Client: The target is a phage tail assembly chaperone-like domain-containing protein from Phaeobacter.

Target sequence: MSENRHKKPKRFAIYCKDTGEIRQITVCPAEAIGGQLEPGEKTLALDLAGEAELTSLRDLSRVRVHQGQLVPFTPPLDLHAEMVAIRQRRNKLLAASDFTQMPDVPIDLKVWGSRRAYRRAWRKYRKALRDLTATITDVGNVTWPQPPEKGQ

Starting binder: MYLFINIFPNGYVRVTIFSDDISPEEYRNRKNGLPFEIPPEAFDEDATAEEIIEIVEEAVEEFLKKRKAQ

The predicted pose of the binder on its target:
Amino acid sequence: MSENRHKKPKRFAIYCKDTGEIRQITVCPAEAIGGQLEPGEKTLALDLAGEAELTSLRDLSRVRVHQGQLVPFTPPLDLHAEMVAIRQRRNKLLAASDFTQMPDVPIDLKVWGSRRAYRRAWRKYRKALRDLTATITDVGNVTWPQPPEKGQ
Amino acid sequence: MYLFINIFPNGYVRVTIFSDDISPEEYRNRKNGLPFEIPPEAFDEDATAEEIIEIVEEAVEEFLKKRKAQ
Repeated sequence: MSENRHKKPKRFAIYCKDTGEIRQITVCPAEAIGGQLEPGEKTLALDLAGEAELTSLRDLSRVRVHQGQLVPFTPPLDLHAEMVAIRQRRNKLLAASDFTQMPDVPIDLKVWGSRRAYRRAWRKYRKALRDLTATITDVGNVTWPQPPEKGQ
Repeated sequence: MYLFINIFPNGYVRVTIFSDDISPEEYRNRKNGLPFEIPPEAFDEDATAEEIIEIVEEAVEEFLKKRKAQ
């Protein structure tokens, strides 16, 4: 029988005792946490010292449990996810520069000298963006093409 | 009534609603709870635990209203 009067709920990290990897945060009464463990797991109560290490519950991949404390952890690079993020950023940069490709784009010729110079500079930038994903050798160290500066 | 709130690294939140009259074994083993999930899109990326719990409590009230209306 559960308690009729709700006690203050507690926050627990459920983690692998061998690796310290956090599987989840659970908010429940203390007597209920034991039923949520899988073999090889332990709990860390977060209501006191441990919660100060979490600024967001999305930080769980960036911490581990070691000797009863949350410690920083840098997750290994996910090459597929990094390439997806790179393609998304490239597509946003292409979209943000689409206006330069319109036939009637207003161009400050005082700054650019000619419409041909303007279009050549922006087409070169956009081509570098399109070629970027084919030339990446290190997803952790990408050199992003820079847009043409106005008047520089 | 009481809630188990499970917050996962992928951002999903699973909520399990229990009535006060379940057996101690069901309570400890999460049997016969009424579960639902809240996807990560419902929360800000920098949401704190308190913000997540507030959103969960609102979602529980809405979920239970829909069940009464059926």

Consultant: Every structure and change in binding described here is computed, not measured.

Client: In the first trial, how does the binder fare with Leu3 to Ile and Arg28 to Glu?

Consultant: Likely worse than the starting design, our baseline. Leu3, in the first strand, grazes target Val27, and Arg28, in the first helix, skims target Glu31, Ala32 and Gly35. The variant has no reliable pose. Glu28 might repel target Glu31, but neither swap is isolated.

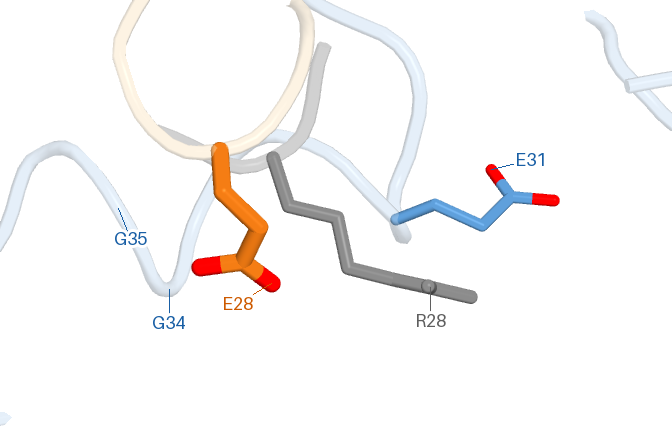
Arg28 to Glu near target Glu31, Gly34 and Gly35, with the old side chain gray, the new one orange and target residues blue. Each close-up shows one of several predicted models, with close polar atoms joined by dashes; only those that persist from model to model count as bonds in the text.

Client: Is complex formation favoured by swapping binder Pro9 to Glu?

Consultant: It is predicted to be disfavoured. This loop proline rests against target Arg23 and Leu60, and glutamate leaves the placement uncertain. Proline's ring may hold the loop in a useful shape.

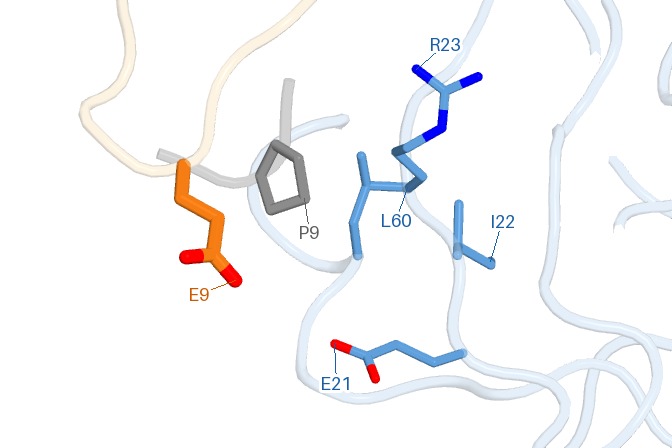
Pro9 to Glu, overlaid on the baseline pose, with target Glu21, Ile22, Arg23 and Leu60.

Client: Does the binder retain less affinity with Asn10 to Gln?

Consultant: Yes, less is predicted. This loop asparagine has no lasting target contact, so the contacts don't explain why glutamine unsettles the pose.

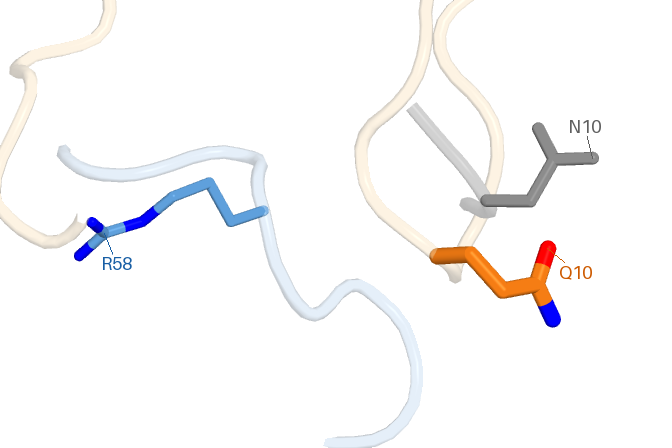
Asn10 to Gln with target Arg58.

Client: Is Phe8 to Gln likely to harm binding?

Consultant: No, it is likely beneficial, and Gln8 joins the baseline. In the first strand, Phe8 lies against target Gln24, whereas Gln8 only brushes target Leu60. The binder shifts: its Pro9 gains a backbone hydrogen bond with target Leu60, and its Tyr2 and Leu3 meet target Glu3 and Ser2, respectively. Binder Phe4 loses target Cys28 and Ala32, and binder Tyr27 also leaves Ala32. The benefit may come from this repositioning.

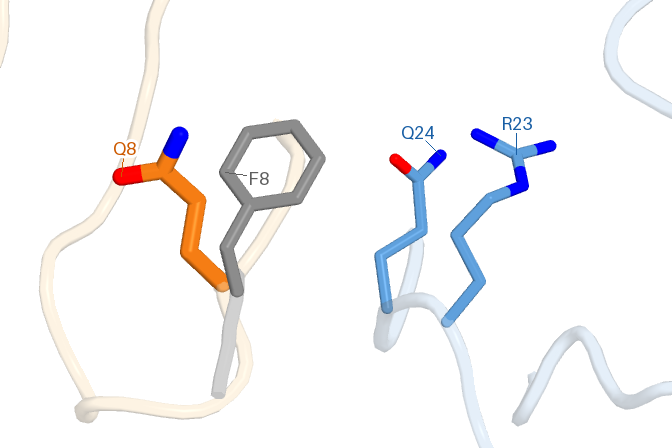
Phe8 to Gln with target Arg23 and Gln24.

Client: How would the binder fare with Ile7 to Leu?

Consultant: Likely far worse than the baseline. Ile7 pairs its backbone with target Ile25 and nestles against that side chain. Leucine gives no dependable pose, perhaps because it lacks the branch near the backbone that suits a strand.

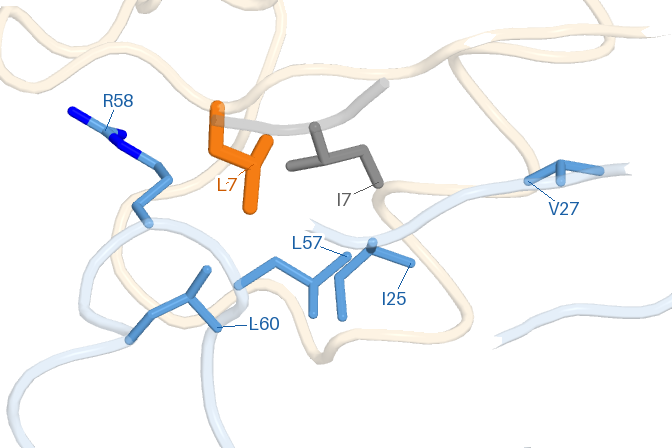
Ile7 to Leu with target Ile25, Val27, Leu57, Arg58 and Leu60.

Client: Do Asp44 to Arg and Glu54 to Leu together favour the complex?

Consultant: They are predicted to disfavour it strongly, with no settled pose. Binder Asp44, in a loop, lightly touches target Arg58, as Glu54 in the second helix does target Arg5. Removing acids near arginines could be costly, though either swap might be responsible.

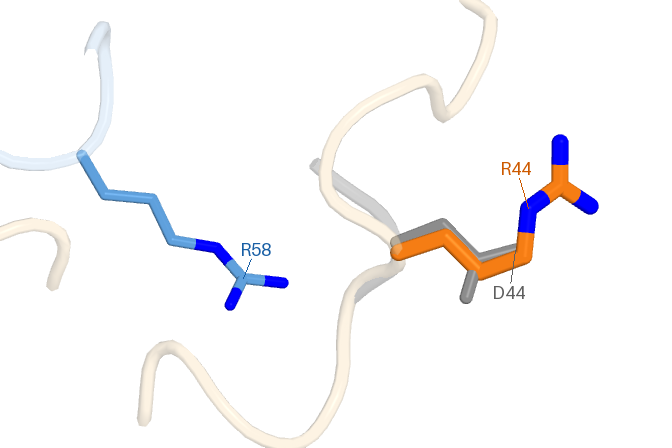
Asp44 to Arg, overlaid on the baseline pose, with target Arg58.

Client: Does the Asn6 to Asp variant retain less affinity?

Consultant: Yes, far less is predicted. Asn6, in the binder's first strand, hydrogen bonds to target Gln24 and Thr26. Aspartate has a similar shape but is charged and cannot donate a side-chain hydrogen bond, which may be why no clear pose emerges.

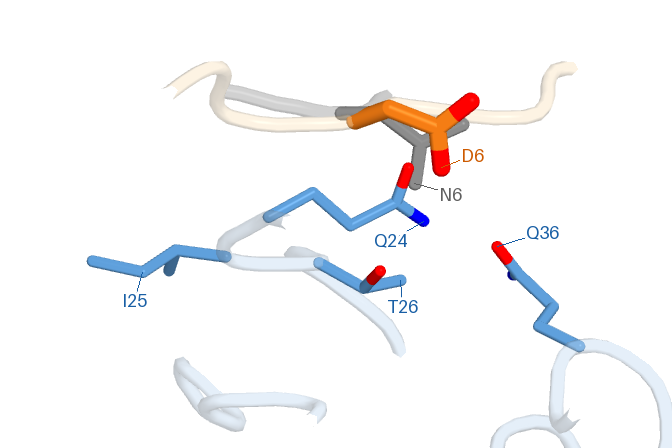
Asn6 to Asp, overlaid on the baseline pose, with target Gln24, Ile25, Thr26 and Gln36.

Client: Is Ala47 to Glu likely to be harmful?

Consultant: Yes, likely very harmful, leaving the binder's position uncertain. This loop alanine only grazes target Arg11, which might be expected to welcome an acid, so the contacts offer no explanation.

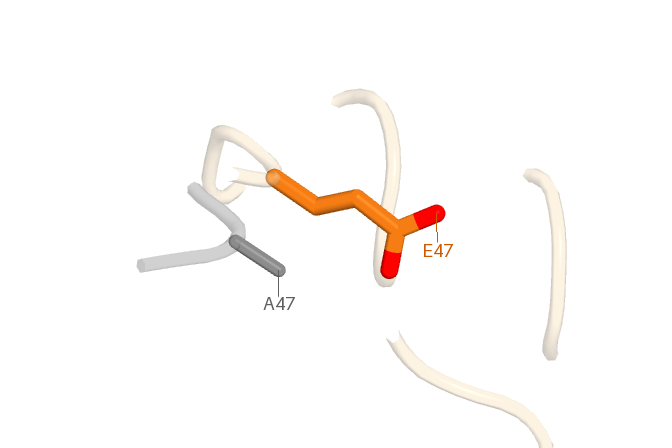
Ala47 to Glu, overlaid on the baseline pose, with no target residue close enough to draw.

Client: How does the binder fare with Pro9 to Lys?

Consultant: Likely far worse, with no trustworthy pose. Pro9 now sits against target Arg23 and shares a backbone hydrogen bond with target Leu60. Since both charges do poorly here, losing the ring is a plausible common cause.

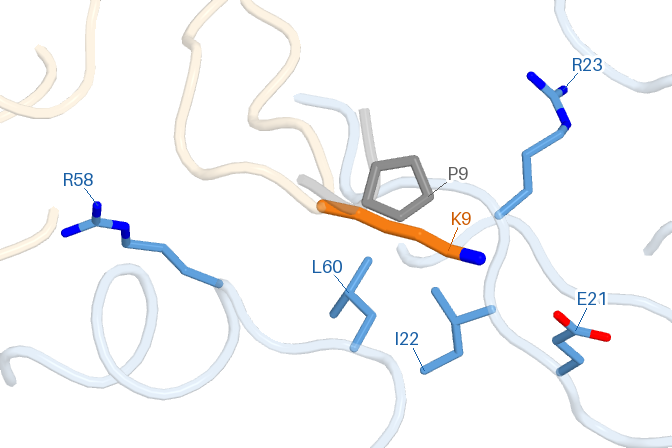
Pro9 to Lys with target Glu21, Ile22, Arg23, Arg58 and Leu60.

Client: Is complex formation favoured by Ala49 to Asp?

Consultant: It is strongly disfavoured in the prediction, and the pose becomes unreliable. Ala49, in the binder's second helix, tucks against target Pro9 and Lys10. Aspartate may be hard to bury there, and it suits helices less well.

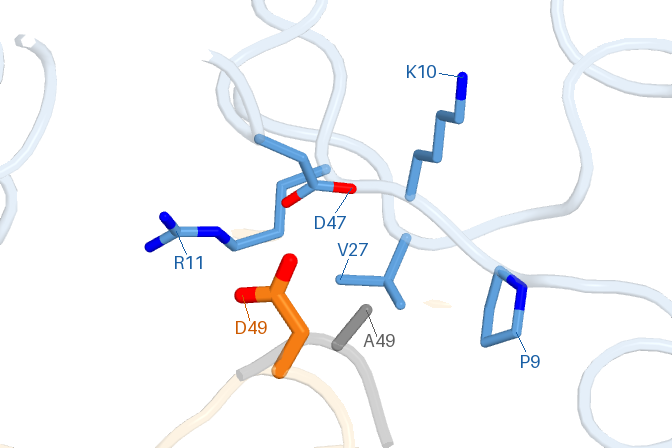
Ala49 to Asp, overlaid on the baseline pose, with target Pro9, Lys10, Arg11, Val27 and Asp47.

Client: Does the binder retain less affinity with Arg30 to Tyr?

Consultant: Yes, it is expected to retain far less. Arg30 reaches from a loop to lie against target Gln36. Tyrosine yields no convincing pose, possibly because a stiff ring cannot follow arginine's flexible path.

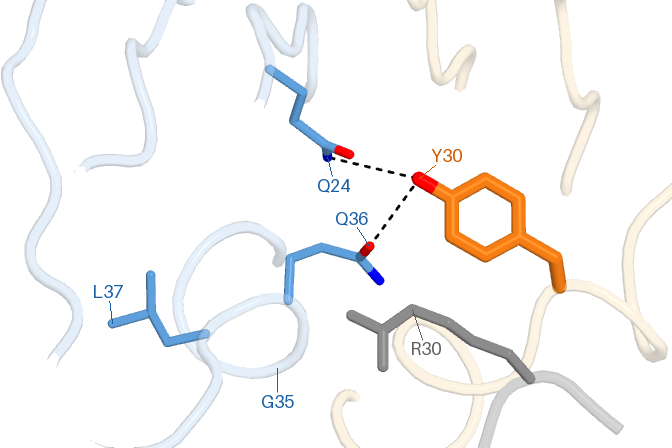
Arg30 to Tyr with target Gln24, Gly35, Gln36 and Leu37.

Client: Is Tyr2 to Asp likely to hurt?

Consultant: Yes, likely a great deal, and no firm placement remains. Tyr2, in the binder's first strand, leans on target Glu3. Aspartate removes the aromatic surface and may repel that glutamate.

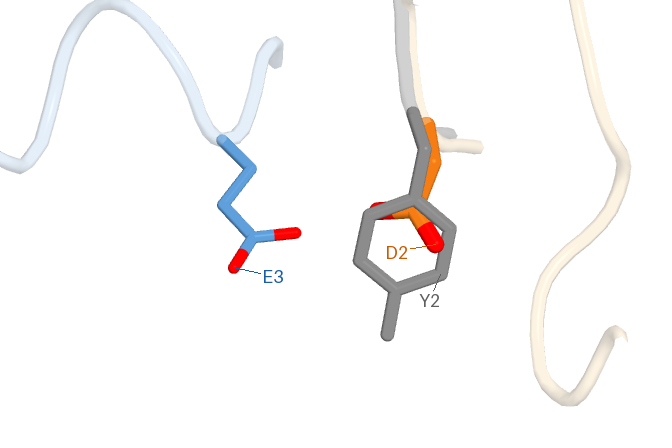
Tyr2 to Asp, overlaid on the baseline pose, with target Glu3.

Client: How would the binder fare with Ile7 to Val plus Arg30 to Ser?

Consultant: Likely far worse, without a dependable pose. Both swaps shorten side chains that touch the target, Ile7 at target Ile25 and Arg30 at target Gln36. This trial cannot separate their effects.

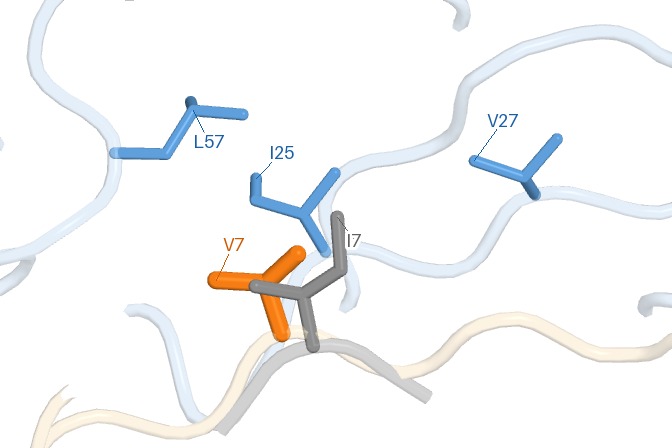
Ile7 to Val with target Ile25, Val27 and Leu57.

Client: Does Ile52 to Asn favour the complex?

Consultant: It is predicted to disfavour it strongly. Ile52, in the binder's second helix, presses against target Val27. Asparagine leaves the pose unresolved, and a polar amide is probably a poor partner for that hydrophobic surface.

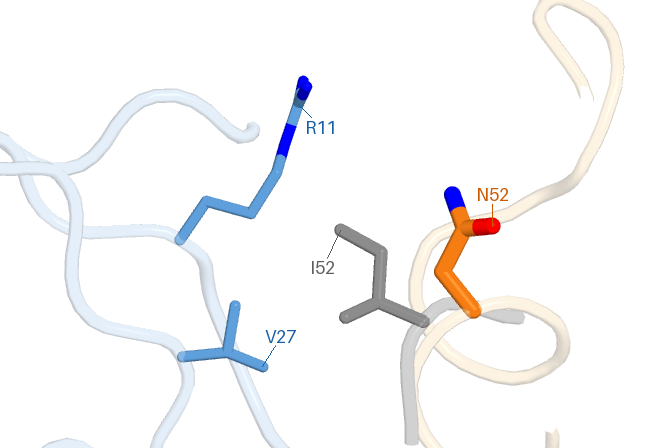
Ile52 to Asn with target Arg11 and Val27.

Client: Does the Phe4 to Val variant retain less affinity?

Consultant: No, it is predicted to hold more, so Val4 joins Gln8 in the baseline. Phe4 touches target Gln36, while valine keeps that contact and adds target Cys28. The binder shifts again, bringing its Tyr2 onto target Pro29 and its Tyr27 onto target Glu31 and Ala32. Contacts with target Ser2 and Glu3 go, as does the hydrogen bond to target Leu60. A compact, strand-friendly side chain may let this end sit closer.

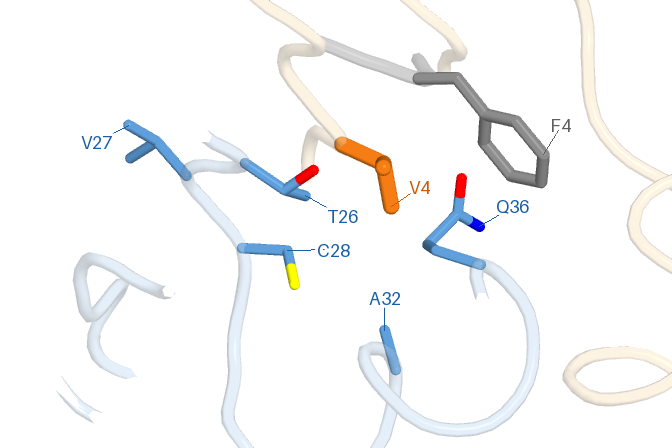
Phe4 to Val with target Thr26, Val27, Cys28, Ala32 and Gln36.

Client: Is Glu50 to Arg likely to be harmful?

Consultant: Yes, likely harmful. Glu50, in the binder's second helix, forms a salt bridge with target Arg11, while Arg50 finds no stable partner. Binder Ile52 picks up target Arg58, but that apparently does not make up for the lost charge pair.

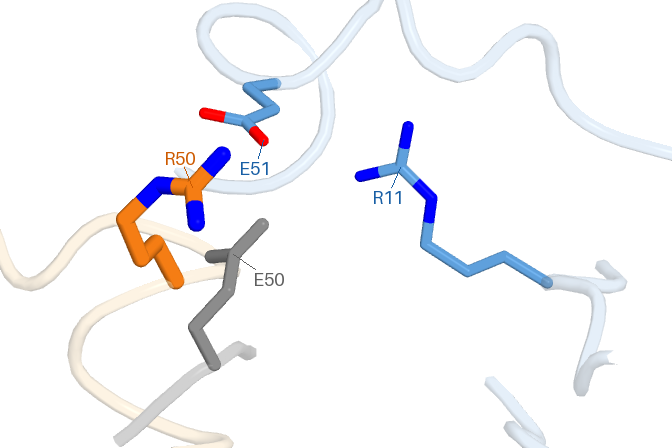
Glu50 to Arg with target Arg11 and Glu51.

Client: How does the binder fare with Ile7 to Val plus Ala49 to Ile?

Consultant: Likely better than the baseline, and both swaps are kept. Val7 preserves the backbone pairing with target Ile25 and the packing against target Ile25 and Leu57. Ala49 touches only target Arg11, whereas Ile49 also reaches target Ile25, Glu51 and Leu57, plausibly filling a partly hydrophobic space. Neither swap can take sole credit. Valine's fit here casts suspicion on Ser30 in the earlier pair, though the baseline differs.

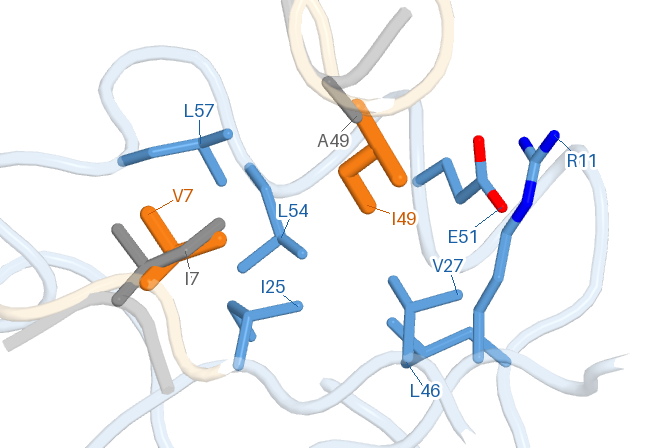
Ala49 to Ile and Ile7 to Val with target Arg11, Ile25, Val27, Leu46, Glu51, Leu54 and Leu57.

Client: Which design is best overall?

Consultant: The one carrying Val4, Val7, Gln8 and Ile49. It is predicted to bind far better than the start, with a confidently modelled interface.

Its sequence is: MYLVINVQPNGYVRVTIFSDDISPEEYRNRKNGLPFEIPPEAFDEDATIEEIIEIVEEAVEEFLKKRKAQ

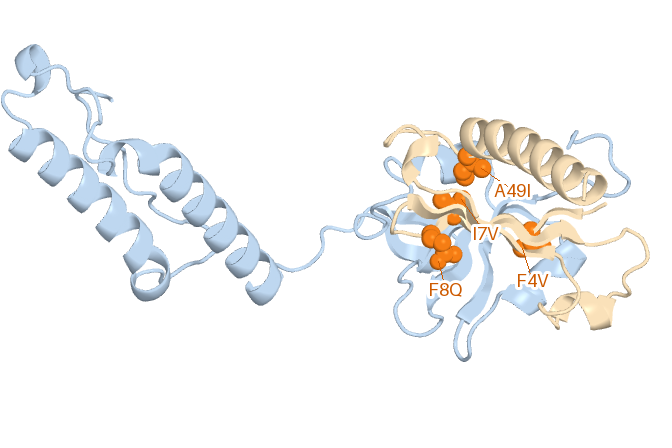
The whole final complex, with the target pale blue, the binder pale orange and side chains that differ from the start as orange spheres.

Client: What does this target want from a binder?

Consultant: The predictions favour a strand paired with the target's own, binder Ile5 to target Val27 and binder Val7 to target Ile25. Along that strand, they favour compact valine at 4, glutamine over phenylalanine at 8, and asparagine at 6 to hydrogen bond with target Gln24, Thr26 and Gln36. Binder Tyr2 covers target Lys7 and Pro29, and binder Tyr27 meets target Glu31.

From the binder's second helix, they favour hydrophobic side chains, with Ile49 against target Ile25 and Leu57, and Ile53 against target Val27. Acids face the target's arginines, binder Glu45 at Arg58 and binder Glu50 at Arg11. Binder Arg30 hydrogen bonds to the backbone of target Gly35 and Gln36, and the backbone of binder Pro40 to target Arg58.

On the binder, the predictions argue against aspartate at 2, 6 or 49, leucine at 7, a charge in place of Pro9, tyrosine at 30, arginine at 50 and asparagine at 52. They also favour keeping Asn10 and Ala47, although both make little contact with the target.